# Side-chain replacements in a minibinder against glutathione transferase

The target, a glutathione transferase, had the sequence: MITLHHLNASRSLRILWLLEEMGVPYELVRYQRDPVTRLAPDTLKHIHPLGKSPVIEFDGQVMVESGAIVEYLIRRFSSDLEPAFSSPEYIQYLQWIHFAESSAMVPILLKVFTQFEANAGTRLAFLEGYTQAEFDKVLGFLDSVLAGKRFIVGDKLSGADFMLAFVAITVVEQLGAGPQYPHLTAYLQRLTTLDSWNRALKLEQAVPGEGQAV

The 94-residue starting minibinder had the sequence: GRLSREEYEALFARLAHVVEFRLPFLVMLEYGPGPSEEARARYEEARAFVRELEEDGDPELLREFEARVREVKSAEELEELMREMAAANRARRA

This is the structural model for those sequences.
């Protein structure tokens, strides 16, 4: 039995959506981020000491790191969500799964934090300059690659898309930078038309603390 | 155009999702991190408006709201947009 400990407005949406797409049985335990402080509830620390999301329980084991969880679940259940290991697409698939956190989320988070500091009246000139340069470079690259594609790898939905969707949400919806990245914006719009995506969003909106086996 | 119930629910879920990512960020920028009863009241008011659209919103207004909420740059701008949308929705329902 898979149990997903899901925190709203977090990277765990990657896993919630993946489980809905794969159609495997799982239990959903919902946690709510405080809408004002943005803090996760301390009860997540009872699952894993870092108290972060996503975290799954599977066969008495606890697993963290959204990229690792995506790779593991896809490999374990032999879904059509990964290219064959021997295919030319596999290298790109693997790269994009890691790119989503290792390359993309760093400048995104720096962008969020420097905007907070600027709105508080603090100008961090070096950090702002570094952040803008990295943000433009990394997101511009991703945007250019997405030109003319439905999905990032082989024009077929894969684990890489589950990882990149949160990047797209943060850039387009949270930061409001979609006009600068039209292909990333169009990519997110296409993902949001998928039935599994809409089921995941509906499940996220349910009352906190309700366990659901799906 | 007229939407099926399923198409409307998908559109609403998408709007609600966008608001959930955008609104707390804008409120945090205005009020700072940490507890604030004023920030919480403004967040709860915005969420109540979104929930009103779940059963009885105009699809064209939902699409407009989704697009415009991505463009607002402050909690004040978002609140003004929501008041505008609420008034427009009431007028179309009359």
């Amino acid at each position: 039995m898979i149990t997903l400990h899901h925190l709203n407005a977090s990277r765990s949406l990657r896993i919630l959506w993946l489980l809905e797409e794969m159609g495997v049985p799982y239990e959903l335990v919902r946690y709510q981020r405080d809408p004002v402080t943005r803090l996760a509830p301390d009860t997540l620390k009872h699952i894993h000491p870092l108290g972060k999301s996503p975290v799954i329980e599977f066969d008495g084991q606890v697993m963290v790191e959204s990229g690792a969880i995506v790779e593991y679940l896809i490999r374990r259940f032999s879904s059509d969500l990964e290219p064959a290991f021997s295919s030319p697409e596999y290298i790109q698939y693997l790269q994009w799964i890691h790119f989503a956190e290792s390359s993309a989320m760093v400048p995104i988070l720096l962008k969020v934090f420097t905007q907070f500091e600027a709105n508080a009246g603090t100008r961090l000139a070096f950090l702002e300059g570094y952040t803008q340069a990295e943000f433009d470079k990394v997101l511009g690259f991703l945007d250019s690659v997405l030109a003319g594609k439905r999905f990032i790898v082989g024009d077929k939905l894969s684990g890489a898309d589950f990882m990149l969707a949160f990047v797209a949400i943060t850039v387009v919806e949270q930061l409001g930078a979609g006009p600068q990245y039209p292909h990333l914006t169009a990519y997110l719009q296409r993902l949001t038309t998928l039935d599994s995506w809409n089921r995941a969003l509906k499940l996220e909106q349910a009352v906190p603390g309700e366990g659901q086996a799906v | 155009g007229r939407l099926s119930r399923e198409e409307y629910e998908a559109l609403f879920a998408r709007l609600a999702h966008v608001v959930e990512f955008r609104l707390p960020f804008l409120v945090m920028l205005e009020y700072g991190p940490g507890p604030s009863e004023e920030a919480r009241a403004r967040y709860e008011e915005a969420r109540a408006f979104v929930r009103e659209l779940e059963e009885d919103g105009d699809p064209e207004l939902l699409r407009e709201f989704e697009a415009r909420v991505r463009e607002v740059k402050s909690a004040e701008e978002l609140e003004e947009l929501m008041r505008e949308m609420a008034a427009a929705n009431r007028a179309r329902r009359a």

The site combined nonpolar target residues (A9, V112, F116, F166, I169, L175, L201), polar ones such as Q115, E173 and Q174, and a loop spanning D34 to R38. The binder's first helix lay across it, while the second met the loop. Each step altered the best design so far, called the template. All structures and changes in binding reported here were computed, and none was measured.

## F25->Y

Binder F25, in the first helix, rested against target V112, Q174 and L175. Replacement with tyrosine was predicted to improve binding. The ring kept those neighbours and gained a hydrogen bond to target Q115, suggesting that a hydroxyl suited this partly polar patch. Y25 entered the template.

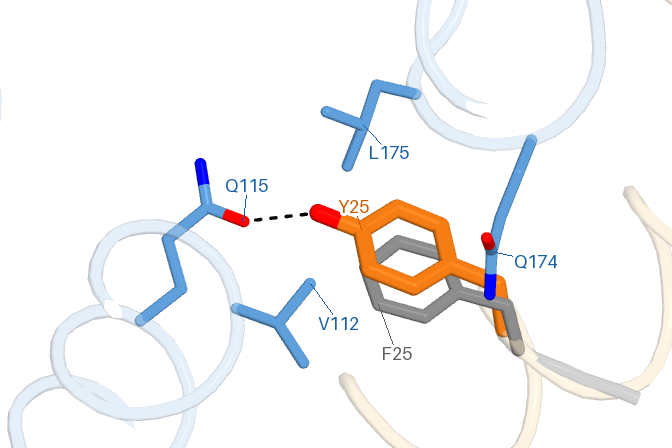
F25->Y beside target V112, Q115, Q174 and L175, with the old side chain gray, the new one orange and target residues blue. Dashes in these pictures mark polar contacts in a single prediction; the description keeps to bonds found in a majority of the models.

## A10->Y and R14->M

Early in the first helix, binder A10 grazed target N198, and binder R14 hydrogen-bonded to it. The bottom line on this pair was much poorer predicted binding. No reliable pose emerged. Added bulk or the lost polar group could have been responsible, and neither replacement was kept.

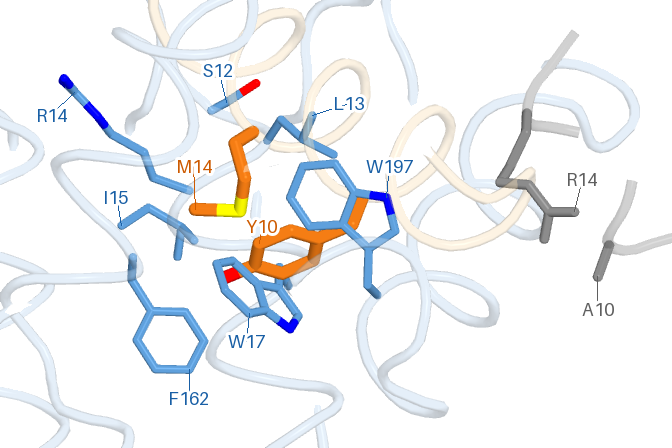
A10->Y and R14->M overlaid on the template's pose, near target L13, W17, F162 and W197.

## F21->L

Binder F21, midway along the first helix, lay against target A9, F166, I169 and Q174. Relative to the template, leucine made a far poorer binder in the model. The variant could not be placed confidently, perhaps because a shorter, branched side chain fitted the hydrophobic patch badly. F21 stayed.

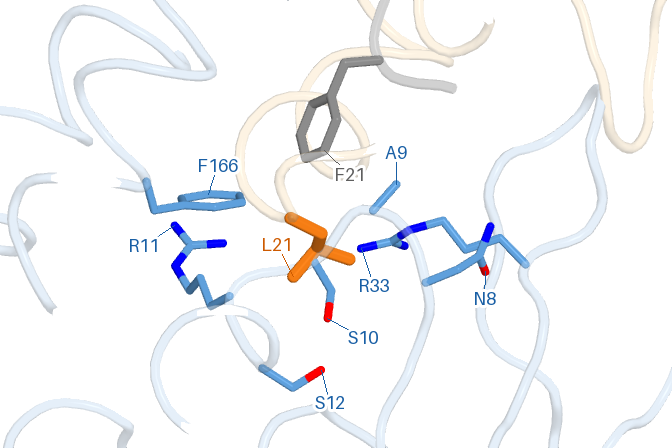
F21->L overlaid on the template's pose, near target N8, A9, S10 and F166.

## E20->Q and M28->Q

In the first helix, binder E20 brushed target N8, A9 and R38, while M28 leaned on target R38 and F116. The two glutamines were predicted to improve binding. Q20 hydrogen-bonded to target N8 and E204 and touched A9; Q28 kept methionine's neighbours and added a hydrogen bond to the target's V36 backbone. Binder P24 lost contact with R38. Neutral amides can both donate and accept hydrogen bonds, and removing a negative charge near E204 may also have helped. Both were carried forward, their separate contributions unknown.

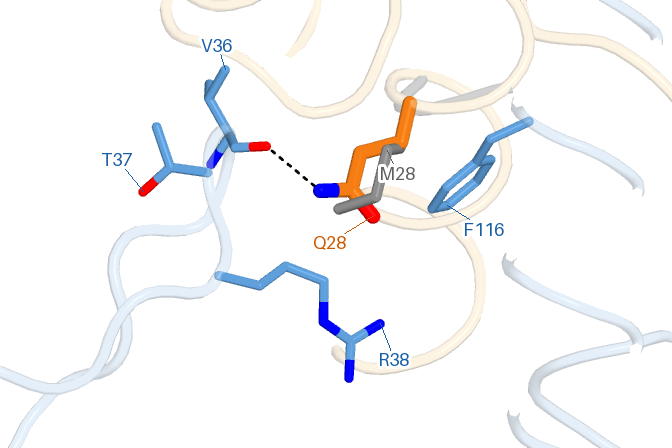
M28->Q beside target V36, T37, R38 and F116.

## F21->I and R22->I

Binder F21 occupied the patch around target F166 and I169, and its neighbour R22 hydrogen-bonded to the target's Q174 backbone. Together, the isoleucines came down to much poorer predicted binding. No dependable pose was found. Isoleucine branches near the backbone and cannot supply arginine's hydrogen bond, so either replacement could have hurt. The template stood.

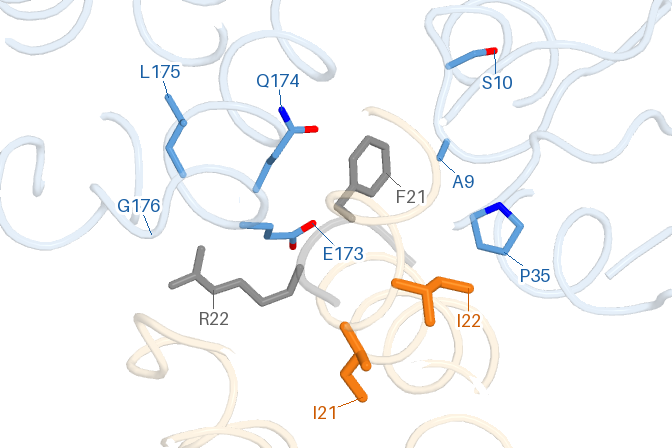
F21->I and R22->I overlaid on the template's pose, near target A9, E173, Q174 and L175.

## R40->W

Binder R40, in the second helix, formed a salt bridge with target D34 and touched V36. Compared with the template, the tryptophan variant was predicted to be a far poorer binder. W40 met target P35 instead, and binder H17 lost its hydrogen bond to target E173. Aromatic packing apparently could not substitute for the charge pair, and R40 was retained.

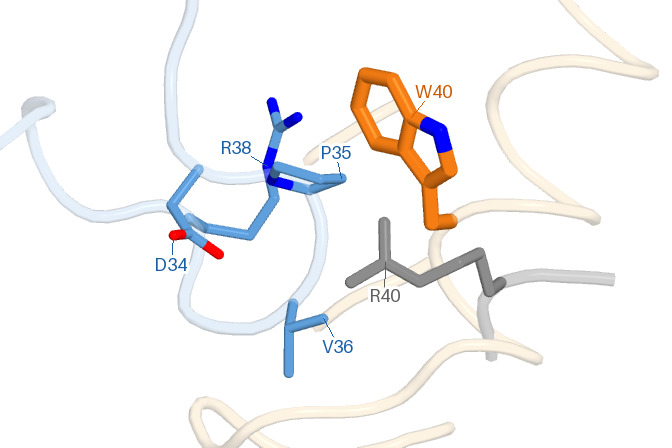
R40->W beside target D34, P35, V36 and R38.

## P33->E

Binder P33, in the loop after the first helix, sat against target F116. Glutamate was predicted to impair binding severely. It found no steady partner, and the hydrogen bonds from binder Q20 and Q28 disappeared. Proline may have supplied both a nonpolar surface and loop rigidity, and it remained.

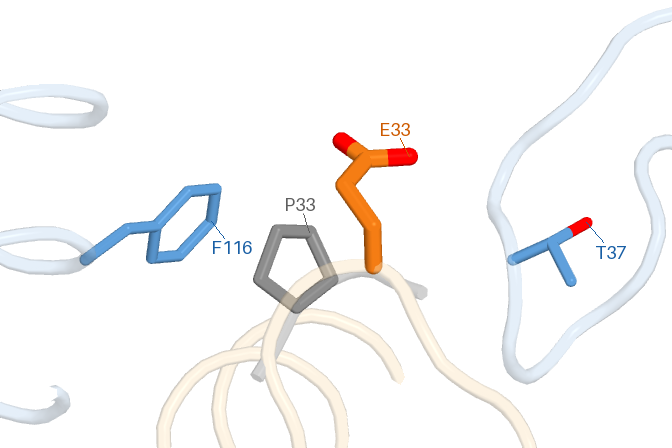
P33->E beside target T37 and F116.

## Y25->A

Binder Y25 touched target V112, F116, Q174 and L175 and hydrogen-bonded to Q115. The net result of alanine was much poorer predicted binding. Only the Q174 contact survived, and binder L29 lost touch with F116. A large ring seemed necessary to fill this space, so Y25 stayed.

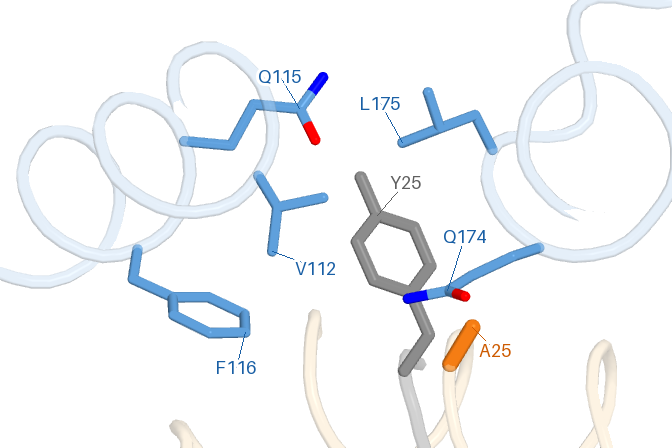
Y25->A among target V112, Q115, F116, Q174 and L175.

## L29->P and E44->R

Binder L29, near the end of the first helix, contacted target Q115 and F116, with its backbone hydrogen-bonded to N119; E44, in the second helix, had no steady target partner. Against the template, this pair gave a far poorer binder in the model. Its pose was unresolved. Proline may have distorted the helix, although the charge reversal could also have contributed. Both were discarded.

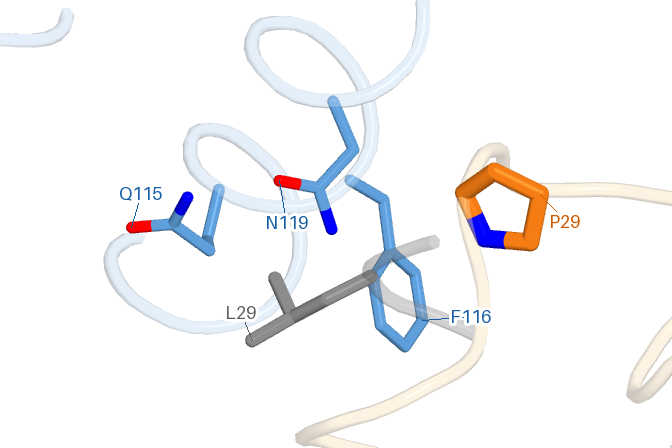
L29->P beside target Q115, F116 and N119.

## L29->Y and R47->H

Binder L29 lay by target Q115, F116 and N119, whereas R47, in the second helix, made no lasting target contact. These replacements impaired modelled binding. Y29 touched only F116, H47 had no steady partner, and binder R40 lost its salt bridge, although Q20 gained a hydrogen bond to target Q205. The larger ring may have unsettled this end of the interface, but its effect was not isolated. The template was unchanged.

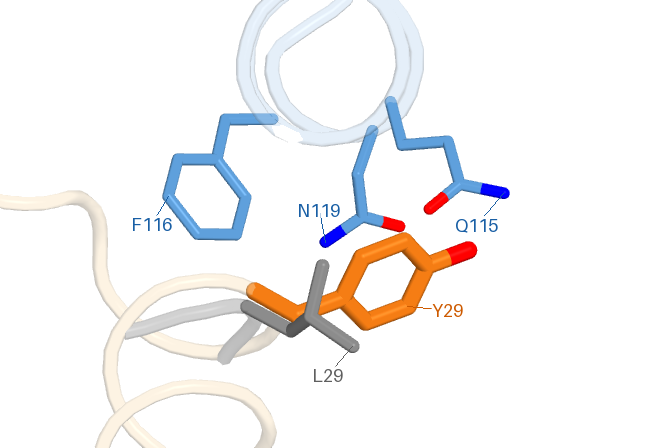
L29->Y beside target Q115, F116 and N119.

## E9->W and L29->Y

Binder E9, early in the first helix, formed a salt bridge with target K202, and L29 adjoined target Q115, F116 and N119. The bottom line was much poorer predicted binding. No credible pose was obtained. Since Y29 had accompanied a milder loss in the preceding step, removing the salt bridge plausibly added harm. Neither replacement was adopted.

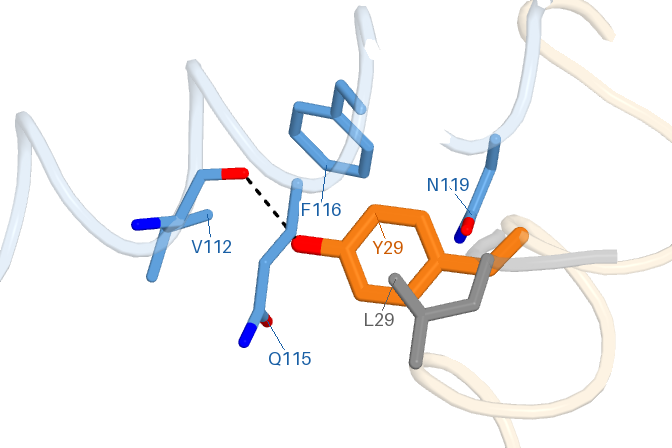
L29->Y beside target V112, Q115, F116 and N119.

## H17->R

Binder H17, in the first helix, nestled against target I169 and L201 and hydrogen-bonded to E173. Relative to the template, arginine was predicted to make a far poorer binder. It kept I169 and formed a salt bridge with E173, but the pose shifted, and binder E9, A13 and A16 lost contacts with target K202, L201 and Q205, respectively. The longer side chain seemingly displaced the helix. H17 was kept.

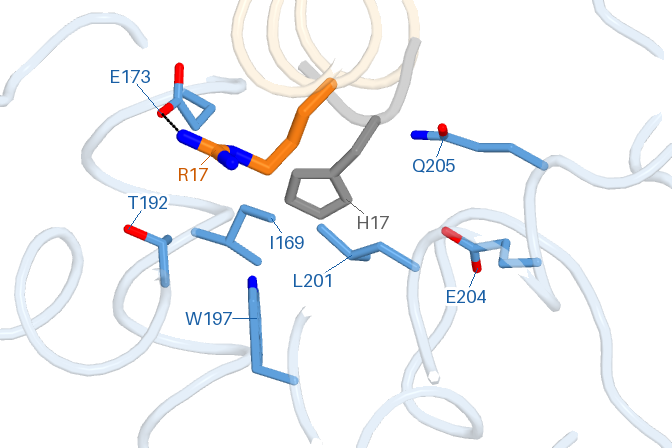
H17->R among target I169, E173, L201, E204 and Q205.

## R51->I

Binder R51, in the second helix, had no steady contact with the target. Isoleucine greatly impaired computed binding. It made no steady contact either, so the interface offered no explanation. R51 remained.

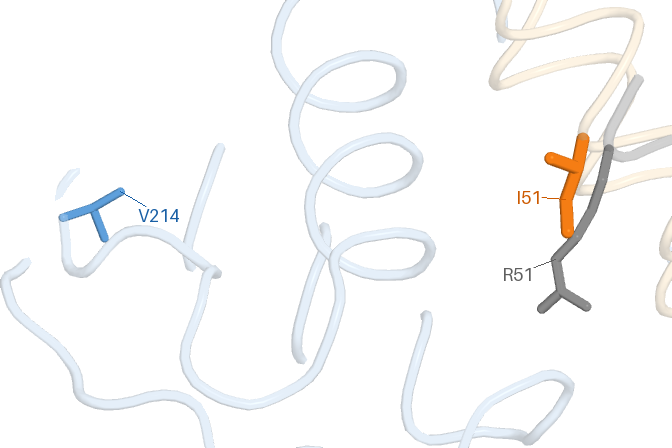
R51->I near target V214.

## L29->F

Binder L29 packed beside target Q115 and F116, its backbone bonded to N119. Phenylalanine alone amounted to much poorer predicted binding. It preserved those interactions and also packed against N119, so the contacts did not explain the loss; the rigid ring may have fitted less comfortably. Leucine was retained.

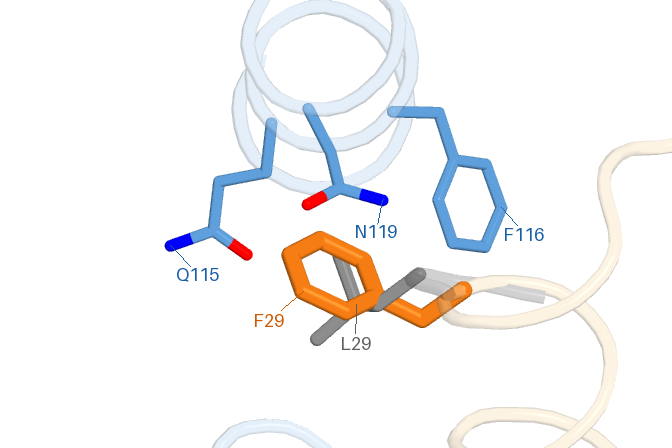
L29->F beside target Q115, F116 and N119.

## L29->V and A39->H

Binder L29 again faced target Q115, F116 and N119, while A39, in the second helix, touched target V36. Compared with the template, the variant was a far poorer predicted binder. V29 kept leucine's contacts, but H39 only skimmed V36, and binder Y25 and Q28 lost their hydrogen bonds. Either altered shape could have disturbed the fit, and both replacements were dropped.

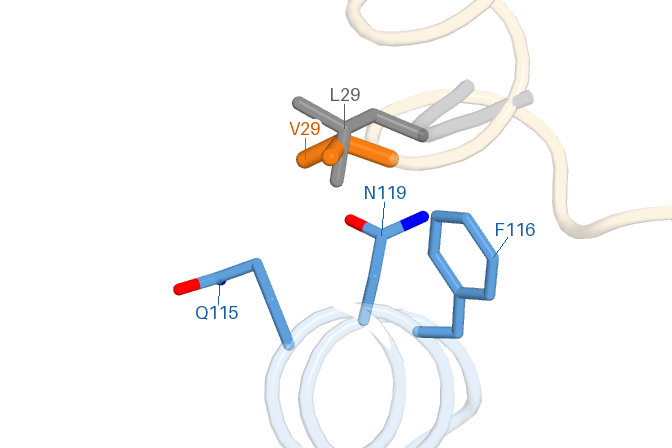
L29->V beside target Q115, F116 and N119.

## A13->E

Binder A13, in the first helix, sat against target L201 and K202. Glutamate was predicted to impair binding substantially. It touched target Q205 instead, forming no salt bridge with K202, and binder P33 lost target F116. This close approach appeared to suit a small nonpolar residue, so A13 stayed.

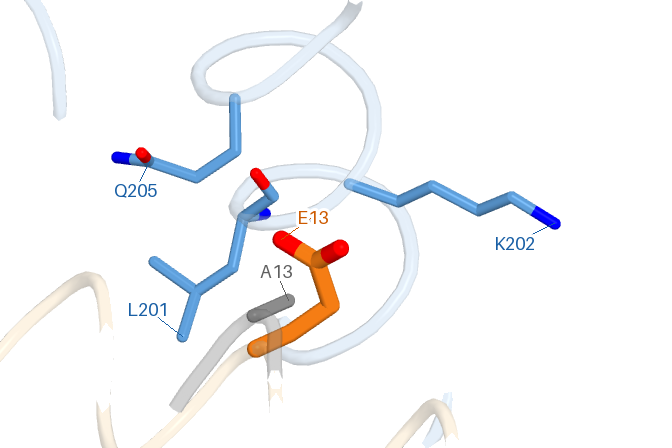
A13->E beside target L201, K202 and Q205.

## F21->M

Binder F21 still lay against target A9, F166, I169 and Q174. The bottom line on methionine was a predicted improvement in binding. M21 kept all those neighbours, while binder R22 gained a hydrogen bond to the target's L175 backbone and P24 regained target R38. Long, flexible and unbranched, methionine may have matched phenylalanine's reach, unlike leucine or isoleucine, while letting the helix settle. It was carried forward.

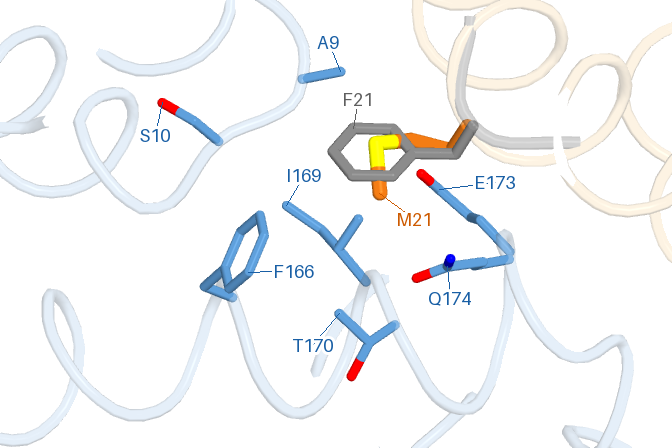
F21->M among target A9, F166, I169 and Q174.

## The resulting design

The best design combined E20->Q, F21->M, F25->Y and M28->Q. It had a confidently modelled interface and was predicted to bind far better than the starting design.

Its sequence was: GRLSREEYEALFARLAHVVQMRLPYLVQLEYGPGPSEEARARYEEARAFVRELEEDGDPELLREFEARVREVKSAEELEELMREMAAANRARRA

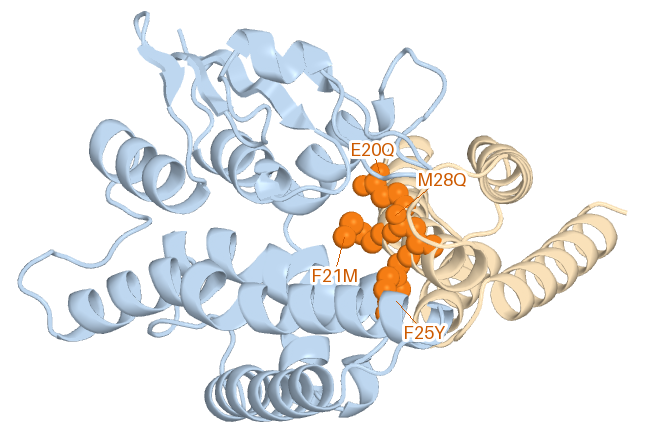
The final complex, with the target pale blue, the binder pale orange and side chains differing from the start as orange spheres.

## What the predictions favored

The binder's first helix carried most of the interface. The predictions favored a long, unbranched hydrophobe at position 21 against target F166 and I169, and tyrosine at 25 against V112, F116 and L175, although its hydrogen bond to Q115 was absent from the final model. Glutamines at 20 and 28, tested only together, supplied hydrogen bonds to target N8, E204 and the V36 backbone.

Around these, the models favored keeping small A13 against target L201, compact H17 by E173, and L29 and P33 against F116. Binder R40 paired with target D34; E9 and R22 also had polar partners, but were never replaced alone. The changes to avoid were branched aliphatic residues at 21, truncation at 25, long charged side chains at 13, 17 or 33, and aromatic rings at 29 or 40. As binder R51 showed, even a position without steady target contact could be costly to change in the predictions.